Designing a nanobody against a TfoX/Sxy family protein

The site on this TfoX/Sxy family protein from Gammaproteobacteria poses a problem of mixed chemistry. Its largely helical surface exposes aliphatic and aromatic side chains right beside amides, arginines and aspartates. A binder has to cover the nonpolar parts without stripping water from polar groups that it cannot then pair with partners of its own.

Target sequence: MKLRDMKGLGPKTEQQLMAIGIQSPEDLKRIGAVPVFLQLQRTRGTAVSLNFLYALVGAIENKSWQEIAKTEKSRLIQELEGYKEFANHNQDGDSHFTW

Starting nanobody (VHH): QVQLVESGGGLVQAGGSLRLSCAVSGRTSFIFEVGWFRQAPGKEREFVATIIWRIGRTLYADSVKGRFTISRDTAKNMVFLQMNSLKIEDTALYYCAVGLPGSPGGLREPSEYDYWGQGTQVTVSS

Predicted structure:
């Protein structure tokens, strides 16, 4: 099974994932949607919204991004904030991330 | 916080081999990748190799492909750089570095990496 064959993903998203070293559905699942989403935000050619995070989660869980947005948004925001807080521990409580 | 300690540098004759180690400690659950960089006197720090922590996928600078191998031991939180067929131009201070997800900057640039070790010297003689 290829990345592009996962629910809600296509050839463009597959290409973006491969550019950051993610070559298979197993790679995506082992890294997790939130770290992958954050890594993809650094690409200049990608307008990266929370809908895209929901799509990555949906691909992993075989659900639509709309279903993920409806049922998992709070969990995903909390996970994103965990990464933000970790990055912030190097400084006097200042945040490095803005949504 | 993540802390990095490099070891294994030294003096070696051209054509020889060295194995560098990087001990990674602290809150390692947020690590996306660990890389090796090097800096020769009077030159900018340059990319050598990187490994994506959770999946083991590797990438190398063209100048070291086929001679250097990056690897990791997830049980021990160690990253290694096996350097074979060493050349005089490989002489440099070698650093390991940790990248978190989503750092802005160019691919495999020093600005992409959030934590750095102090470095270990590799000197290749004729």
């Amino acid at each position: 099974m290829k990345l592009r064959d996962m629910k809600g993903l296509g050839p463009k998203t597959e290409q973006q994932l491969m550019a950051i070293g993610i070559q298979s559905p197993e790679d995506l699942k082992r890294i997790g949607a939130v770290p992958v989403f954050l890594q993809l935000q650094r690409t200049r050619g990608t307008a990266v919204s929370l809908n895209f995070l929901y799509a990555l989660v949906g691909a992993i869980e075989n659900k639509s991004w709309q279903e993920i947005a409806k049922t998992e948004k709070s969990r995903l925001i909390q996970e994103l904030e965990g990464y933000k807080e970790f990055a912030n521990h190097n400084q006097d409580g200042d945040s490095h991330f803005t949504w | 916080q993540v802390q990095l300690v490099e070891s294994g540098g030294g003096l070696v004759q051209a054509g020889g081999s060295l194995r560098l180690s990087c001990a990674v400690s602290g809150r390692t659950s947020f690590i996306f990748e660990v890389g090796w960089f090097r800096q020769a006197p009077g030159k900018e720090r340059e990319f050598v190799a990187t490994i994506i922590w959770r999946i083991g996928r590797t990438l190398y600078a063209d100048s070291v492909k086929g001679r250097f191998t990056i690897s990791r031991d997830t049980a021990k939180n160690m990253v290694f750089l096996q350097m074979n067929s060493l050349k005089i131009e490989d002489t440099a201070l070698y650093y390991c570095a940790v990248g978190l997800p989503g750092s802005p900057g160019g691919l495999r640039e020093p600005s992409e990496y959030d934590y750095w070790g102090q470095g270990t010297q590799v000197t290749v003689s004729s």

Residues are numbered sequentially along each chain, not by an antibody scheme. All structures and binding effects here are computed rather than measured.

In the starting model, the nanobody's CDR1 places F30 against target G82, Y83 and F86, and F32 against target I31 and Q39. CDR2 lies along the target stretch from G21 to I31, while CDR3 reaches target P35, L38, Q39 and R42, as well as Y83, F86 and N90. Each design is made from, and compared with, the best one so far, called the reference. Mutations always refer to the nanobody.

1. The combination of F32G in CDR1 and I52L in CDR2 is strongly disfavored by the calculation. In the reference, binder F32 rests against target I31 and Q39, and binder I52 against target G21. The mutant cannot be placed reliably on the target, so there are no new contacts to interpret. Glycine removes the whole ring and loosens the backbone, which makes it the likelier culprit, although the branching change at position 52 is not tested separately. The starting nanobody remains the reference.

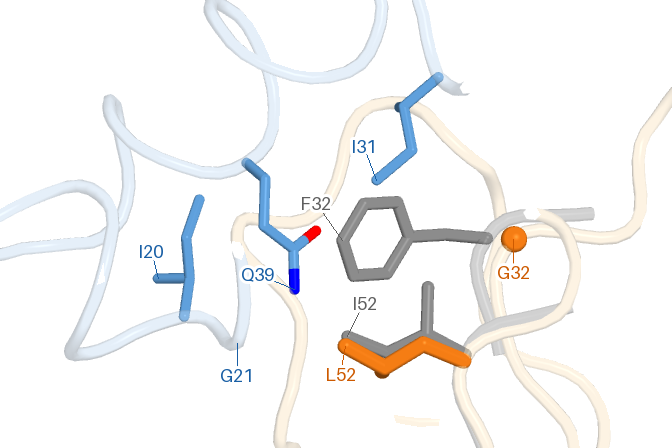
F32G and I52L laid onto the earlier design's pose near target I20, G21, I31 and Q39, with old side chains in gray, new ones in orange and target residues in blue. Throughout, dashed lines are the polar contacts of just the one model drawn; the text goes by what most predictions agree on, which may be fewer bonds.

2. Y115R, in CDR3, is predicted to be beneficial. The tyrosine lies against target N90 and hydrogen-bonds to it, whereas the arginine keeps the contact without the bond. Elsewhere, binder V2 gains packing against target F86 and a backbone hydrogen bond to target N90. The benefit may therefore be indirect, with a flexible side chain letting the nanobody's N-terminus settle closer. This design becomes the reference, and R115 is carried forward.

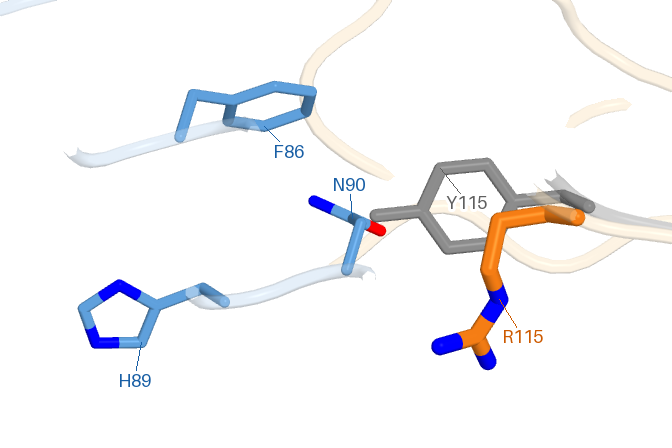
Y115R with target F86, H89 and N90.

3. Pairing R27K in CDR1 with P101L in CDR3 is predicted to be highly deleterious. Lysine preserves the contact that binder R27 makes with target F86. Binder P101 sits against target P35, L38 and Y83, and leucine loses L38. The nanobody's N-terminus also loses its hydrogen bonds to target H89 and N90, and binder F30 leaves target G82, though the backbone of binder L100 gains a bond to target R42. Such scattered changes suggest a shifted fit, perhaps because proline's compact ring helps shape CDR3, but the lysine could contribute. Neither mutation is kept.

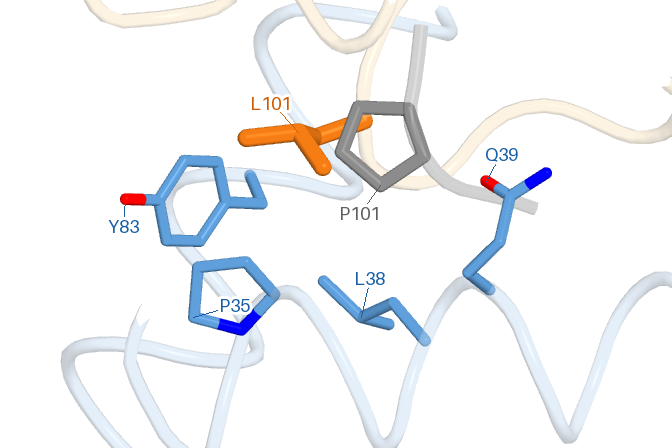
P101L with target P35, L38, Q39 and Y83.

4. The calculation disfavors R54L, in CDR2. Both arginine and leucine lean on target I31. Farther away, binder L100 gains a contact with target N90, while binder G102 loses its backbone hydrogen bond to target Q39. Leucine might seem a natural partner for an isoleucine, but nonpolar contact appears not to be all that matters here, and arginine's length or charge may also count. The reference keeps R54.

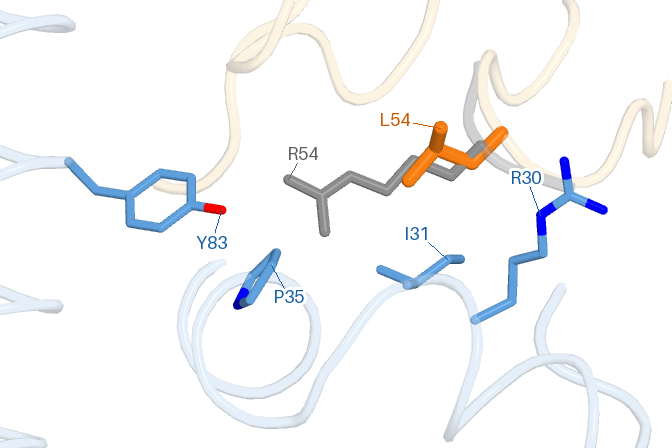
R54L with target R30, I31, P35 and Y83.

5. R57T in CDR2, together with G105A in CDR3, is heavily disfavored by the calculation. Binder R57 lies along target Q23 and forms a salt bridge with target D27. Threonine, short and uncharged, only grazes target G21 and Q23. Alanine at binder position 105 actually makes more contact with target R42 than glycine does. Losing the salt bridge is the simplest explanation, although an added methyl group could also strain a glycine-rich loop. Both mutations are dropped.

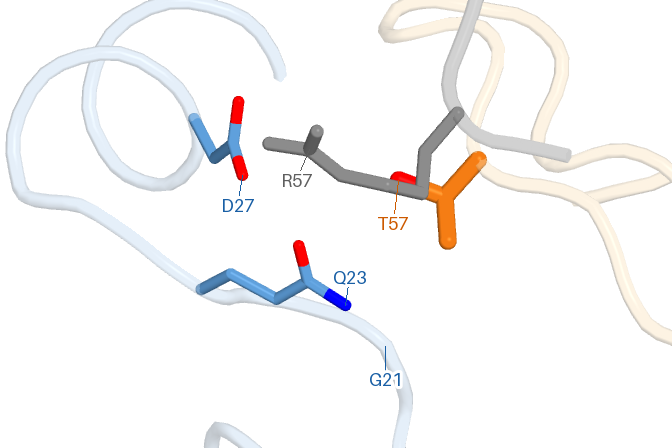
R57T with target G21, Q23 and D27.

6. E33P, in CDR1, is predicted to be severely deleterious. The glutamate makes only marginal contact with target Q39, yet the mutant has no dependable docked arrangement. So slight a contact does not explain the result. Proline lacks a backbone NH and restricts backbone angles, so it may distort the strand that supports neighboring binder F32. The reference is unchanged.

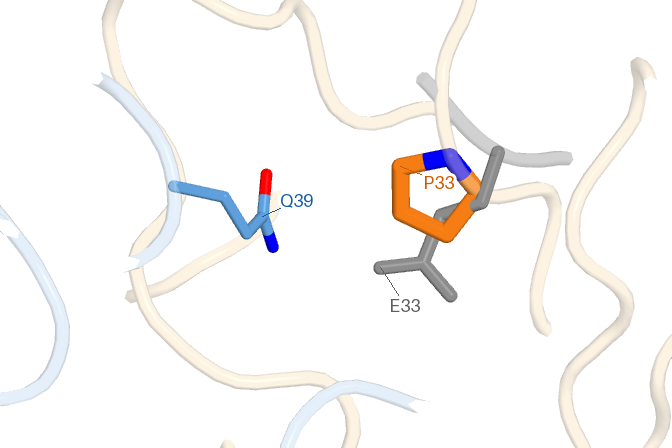
E33P with target Q39.

7. With F30Y in CDR1 and I55Q in CDR2, the design is strongly disfavored by the calculation. In the reference, binder F30 meets target G82, Y83 and F86, and binder I55 fits against target D27, R30 and I31. The model finds no convincing placement for the mutant. Both mutations add polarity at packing positions, but tyrosine preserves the ring, whereas glutamine replaces a branched hydrocarbon with an amide that is costly to bury. That makes I55Q the more plausible cause, without isolating it. Neither is retained.

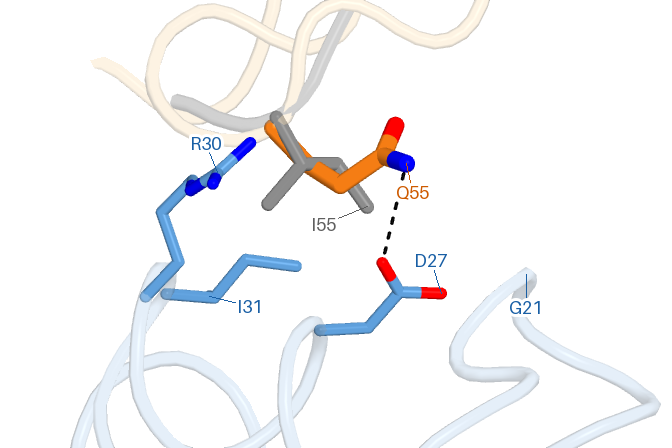
I55Q with target G21, D27, R30 and I31.

8. The adjacent CDR3 mutations L100N and P101Y are predicted to be very deleterious. Binder L100 covers target F86 and A87, while asparagine keeps only F86. Tyrosine gives up the proline's close fit against target P35, L38 and Y83 and merely brushes the surface. The backbone hydrogen bond from binder V2 to target N90 also disappears. As in design 3, a larger residue at position 101 makes poorer contact, which suggests that shape matters more than bulk there. The design is set aside.

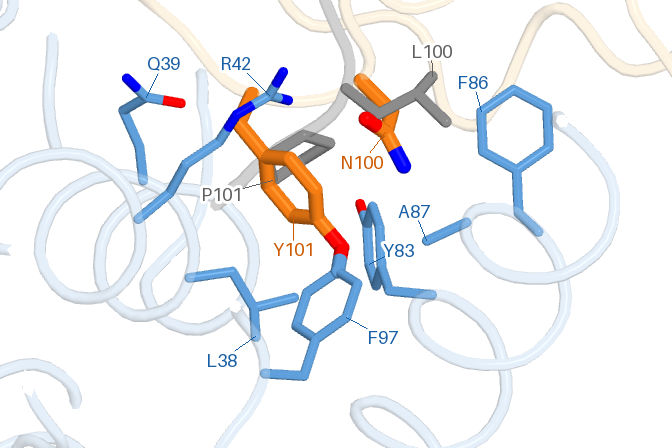
L100N and P101Y with target L38, Q39, R42, Y83, F86, A87 and F97.

9. F30H in CDR1 plus R115Q in CDR3 is disfavored by a wide margin in the calculation. The reference residues pack against the target's G82, Y83 and F86 patch and against target N90, respectively, and the mutant's position is too uncertain to show what replaces those contacts. Histidine is smaller and more polar than phenylalanine and may cover the patch poorly. Glutamine also removes the arginine gained in design 2, so either change could be responsible. Both are discarded.

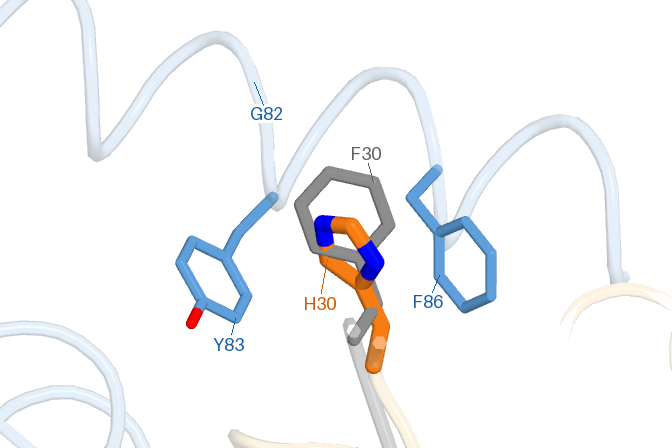
F30H with target G82, Y83 and F86.

10. R54N, in CDR2, is predicted to be deleterious. Where arginine packs against target I31, the shorter asparagine hardly reaches target R30 and I31. Read alongside design 4, this shows that neither a nonpolar nor a polar replacement of shorter reach matches arginine in the model. Length, positive charge or both may be needed, and R54 stays.

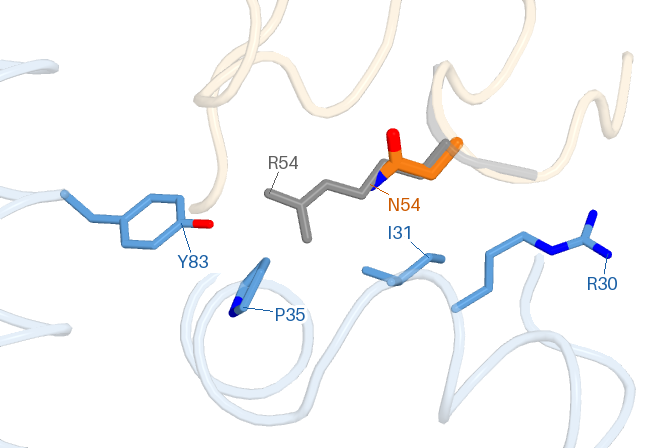
R54N with target R30, I31, P35 and Y83.

11. The calculation strongly disfavors F30L in CDR1 combined with G105D in CDR3. In the reference, binder F30 lies on target G82, Y83 and F86, and binder G105 just skims target R42. No trustworthy complex emerges for the mutant. Leucine is nonpolar but lacks a flat face to set against the target's rings. Aspartate could in principle pair with target R42, but it may not tolerate the backbone shape that glycine allows. The two effects cannot be separated, and the reference stands.

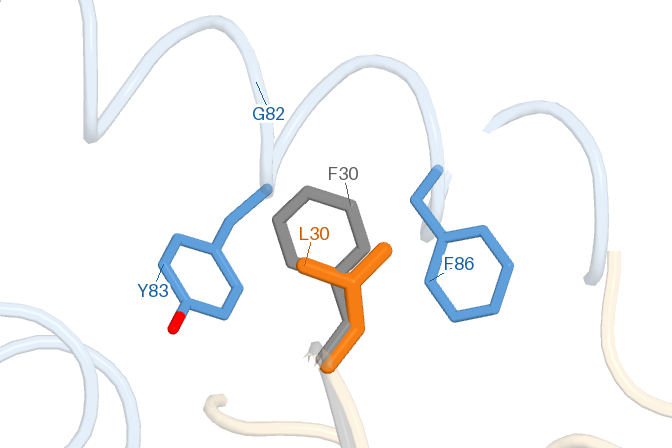
F30L with target G82, Y83 and F86.

12. F30N, also paired with G105D, is predicted to be highly deleterious. Again the model cannot settle on a binding arrangement. A small amide is probably a poor substitute for the ring that covers target G82, Y83 and F86. However, designs 11 and 12 share G105D, which alone could account for both outcomes, so they are weak evidence about binder position 30. Design 2 is still the reference.

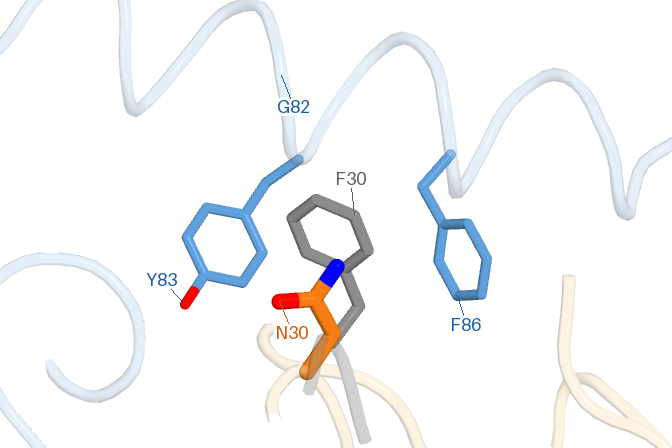
F30N with target G82, Y83 and F86.

13. F32W in CDR1 with R54K in CDR2 is favored by the calculation. Tryptophan retains the phenylalanine's contacts with target I31 and Q39 and extends to target I20, P35 and V36. Lysine rests on target I31 as arginine does and, unlike the earlier replacements at position 54, remains long and positively charged. Fuller coverage of nonpolar surface by the indole ring is the likely source of the gain, although neither mutation is tested alone. Both pass into the new reference.

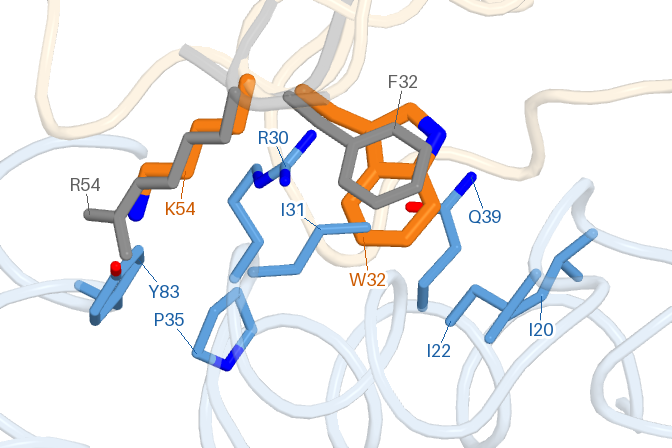
F32W and R54K with target I20, I22, R30, I31, P35, Q39 and Y83.

14. In CDR3, S103H and E112G together are predicted to be beneficial. Binder S103 has only glancing contact with target Q39 and R42. Binder E112, salt-bridged to target R42 in the starting model, has no stable partner in the current reference. After mutation, binder H103, G112 and the unchanged G106 all hydrogen-bond to target R42 through their backbones, and binder W32 gains contact with target I22. The loop seems to rearrange around the arginine, whose guanidinium group is well suited to backbone carbonyl oxygens. The pair shares the credit, and this design becomes the reference.

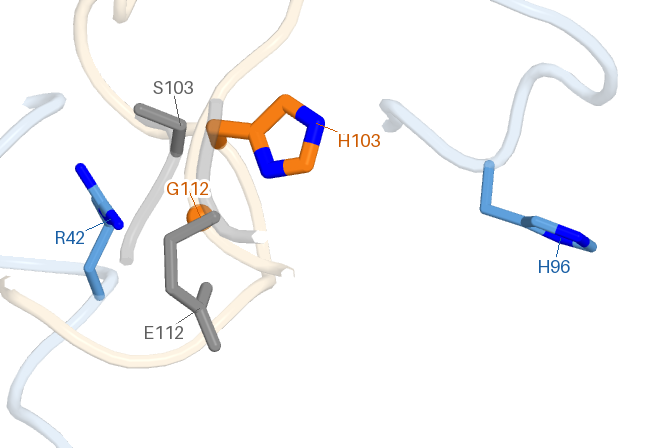
S103H and E112G with target R42 and H96.

15. I52M in CDR2, along with the reversion G112E in CDR3, is disfavored by the calculation. Methionine contacts target G21 just as isoleucine does. The restored glutamate loses glycine's backbone hydrogen bond to target R42 and finds no lasting partner, and binder W32 loses target I22. This fits the idea that glycine helps the loop close around the arginine, though methionine may share the blame. The reference keeps I52 and G112.

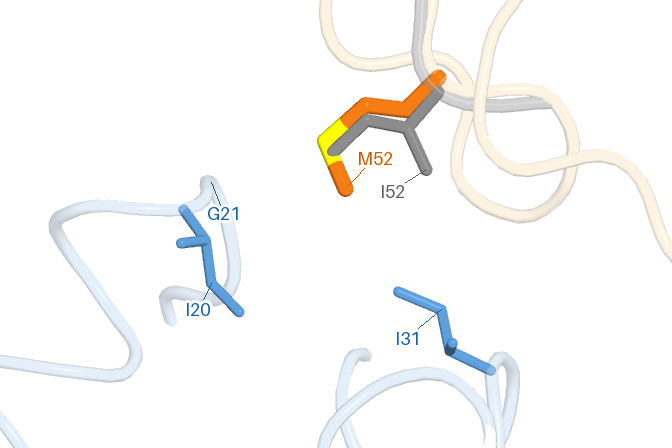
I52M with target I20, G21 and I31.

16. The CDR1 pair R27V and F30Y is predicted to be roughly neutral. Valine maintains the contact with target F86, and tyrosine covers target G82, Y83 and F86 as phenylalanine does. Binder R57 loses a hydrogen bond to the backbone of target G21. Tyrosine thus seems acceptable at binder position 30, which adds to the suspicion on I55Q in design 7, although the surrounding sequence differs. With no clear gain, neither mutation is adopted.

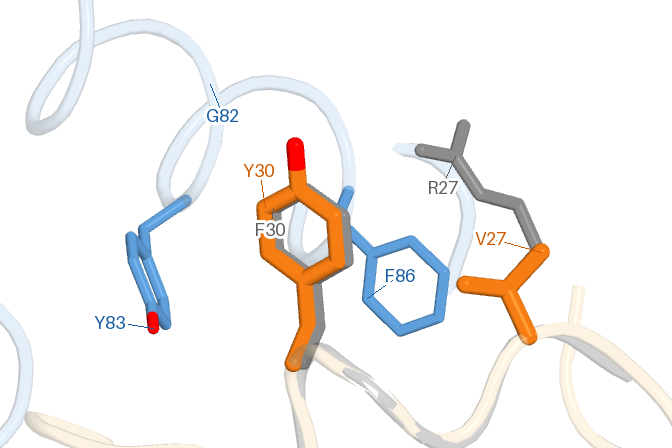
R27V and F30Y with target G82, Y83 and F86.

The best design overall is design 14, which carries F32W, R54K, S103H, E112G and Y115R. The calculation favors it greatly over the start, and its interface is modelled with confidence.

Final sequence: QVQLVESGGGLVQAGGSLRLSCAVSGRTSFIWEVGWFRQAPGKEREFVATIIWKIGRTLYADSVKGRFTISRDTAKNMVFLQMNSLKIEDTALYYCAVGLPGHPGGLREPSGYDRWGQGTQVTVSS

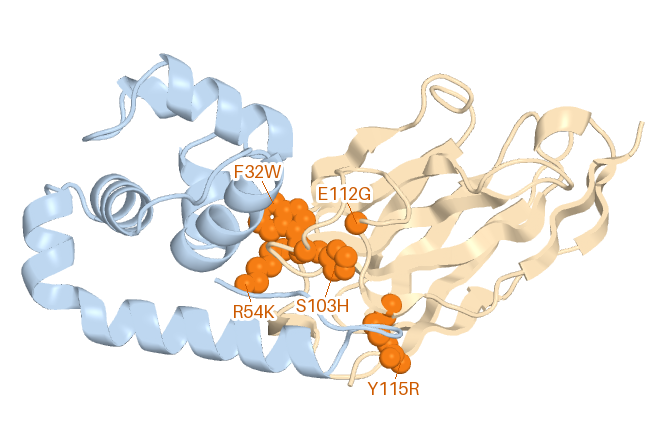
The whole final complex, with the target in pale blue, the binder in pale orange and side chains that differ from the start as orange spheres.

Against this target, the predictions favor a nonpolar center built on aromatic CDR1 residues. Tryptophan at binder position 32 spans the patch around target I20, I31 and V36, while phenylalanine, or apparently tyrosine, at binder position 30 meets target G82, Y83 and F86. Binder I55, L100 and the compact P101 extend that packing.

Around this center, the predictions favor long, positive side chains in CDR2, with binder R57 pairing with target D27 and lysine or arginine at binder position 54 lying on target I31. Target R42 is best met by the CDR3 backbone, in a loop carrying H103 and glycines at 105, 106 and 112. At the other edge, binder R115 packs against target N90 and, in the final model, forms a salt bridge with target D92.

The changes to avoid, according to the calculation, are proline at binder position 33 and shorter, uncharged residues at 54. On the less certain evidence of paired mutations, it also disfavors removing the ring at 32, placing smaller residues at 30 or 57, putting amides at 55 or 100, enlarging 101, and introducing acids at 105 or 112, even though a target arginine lies nearby.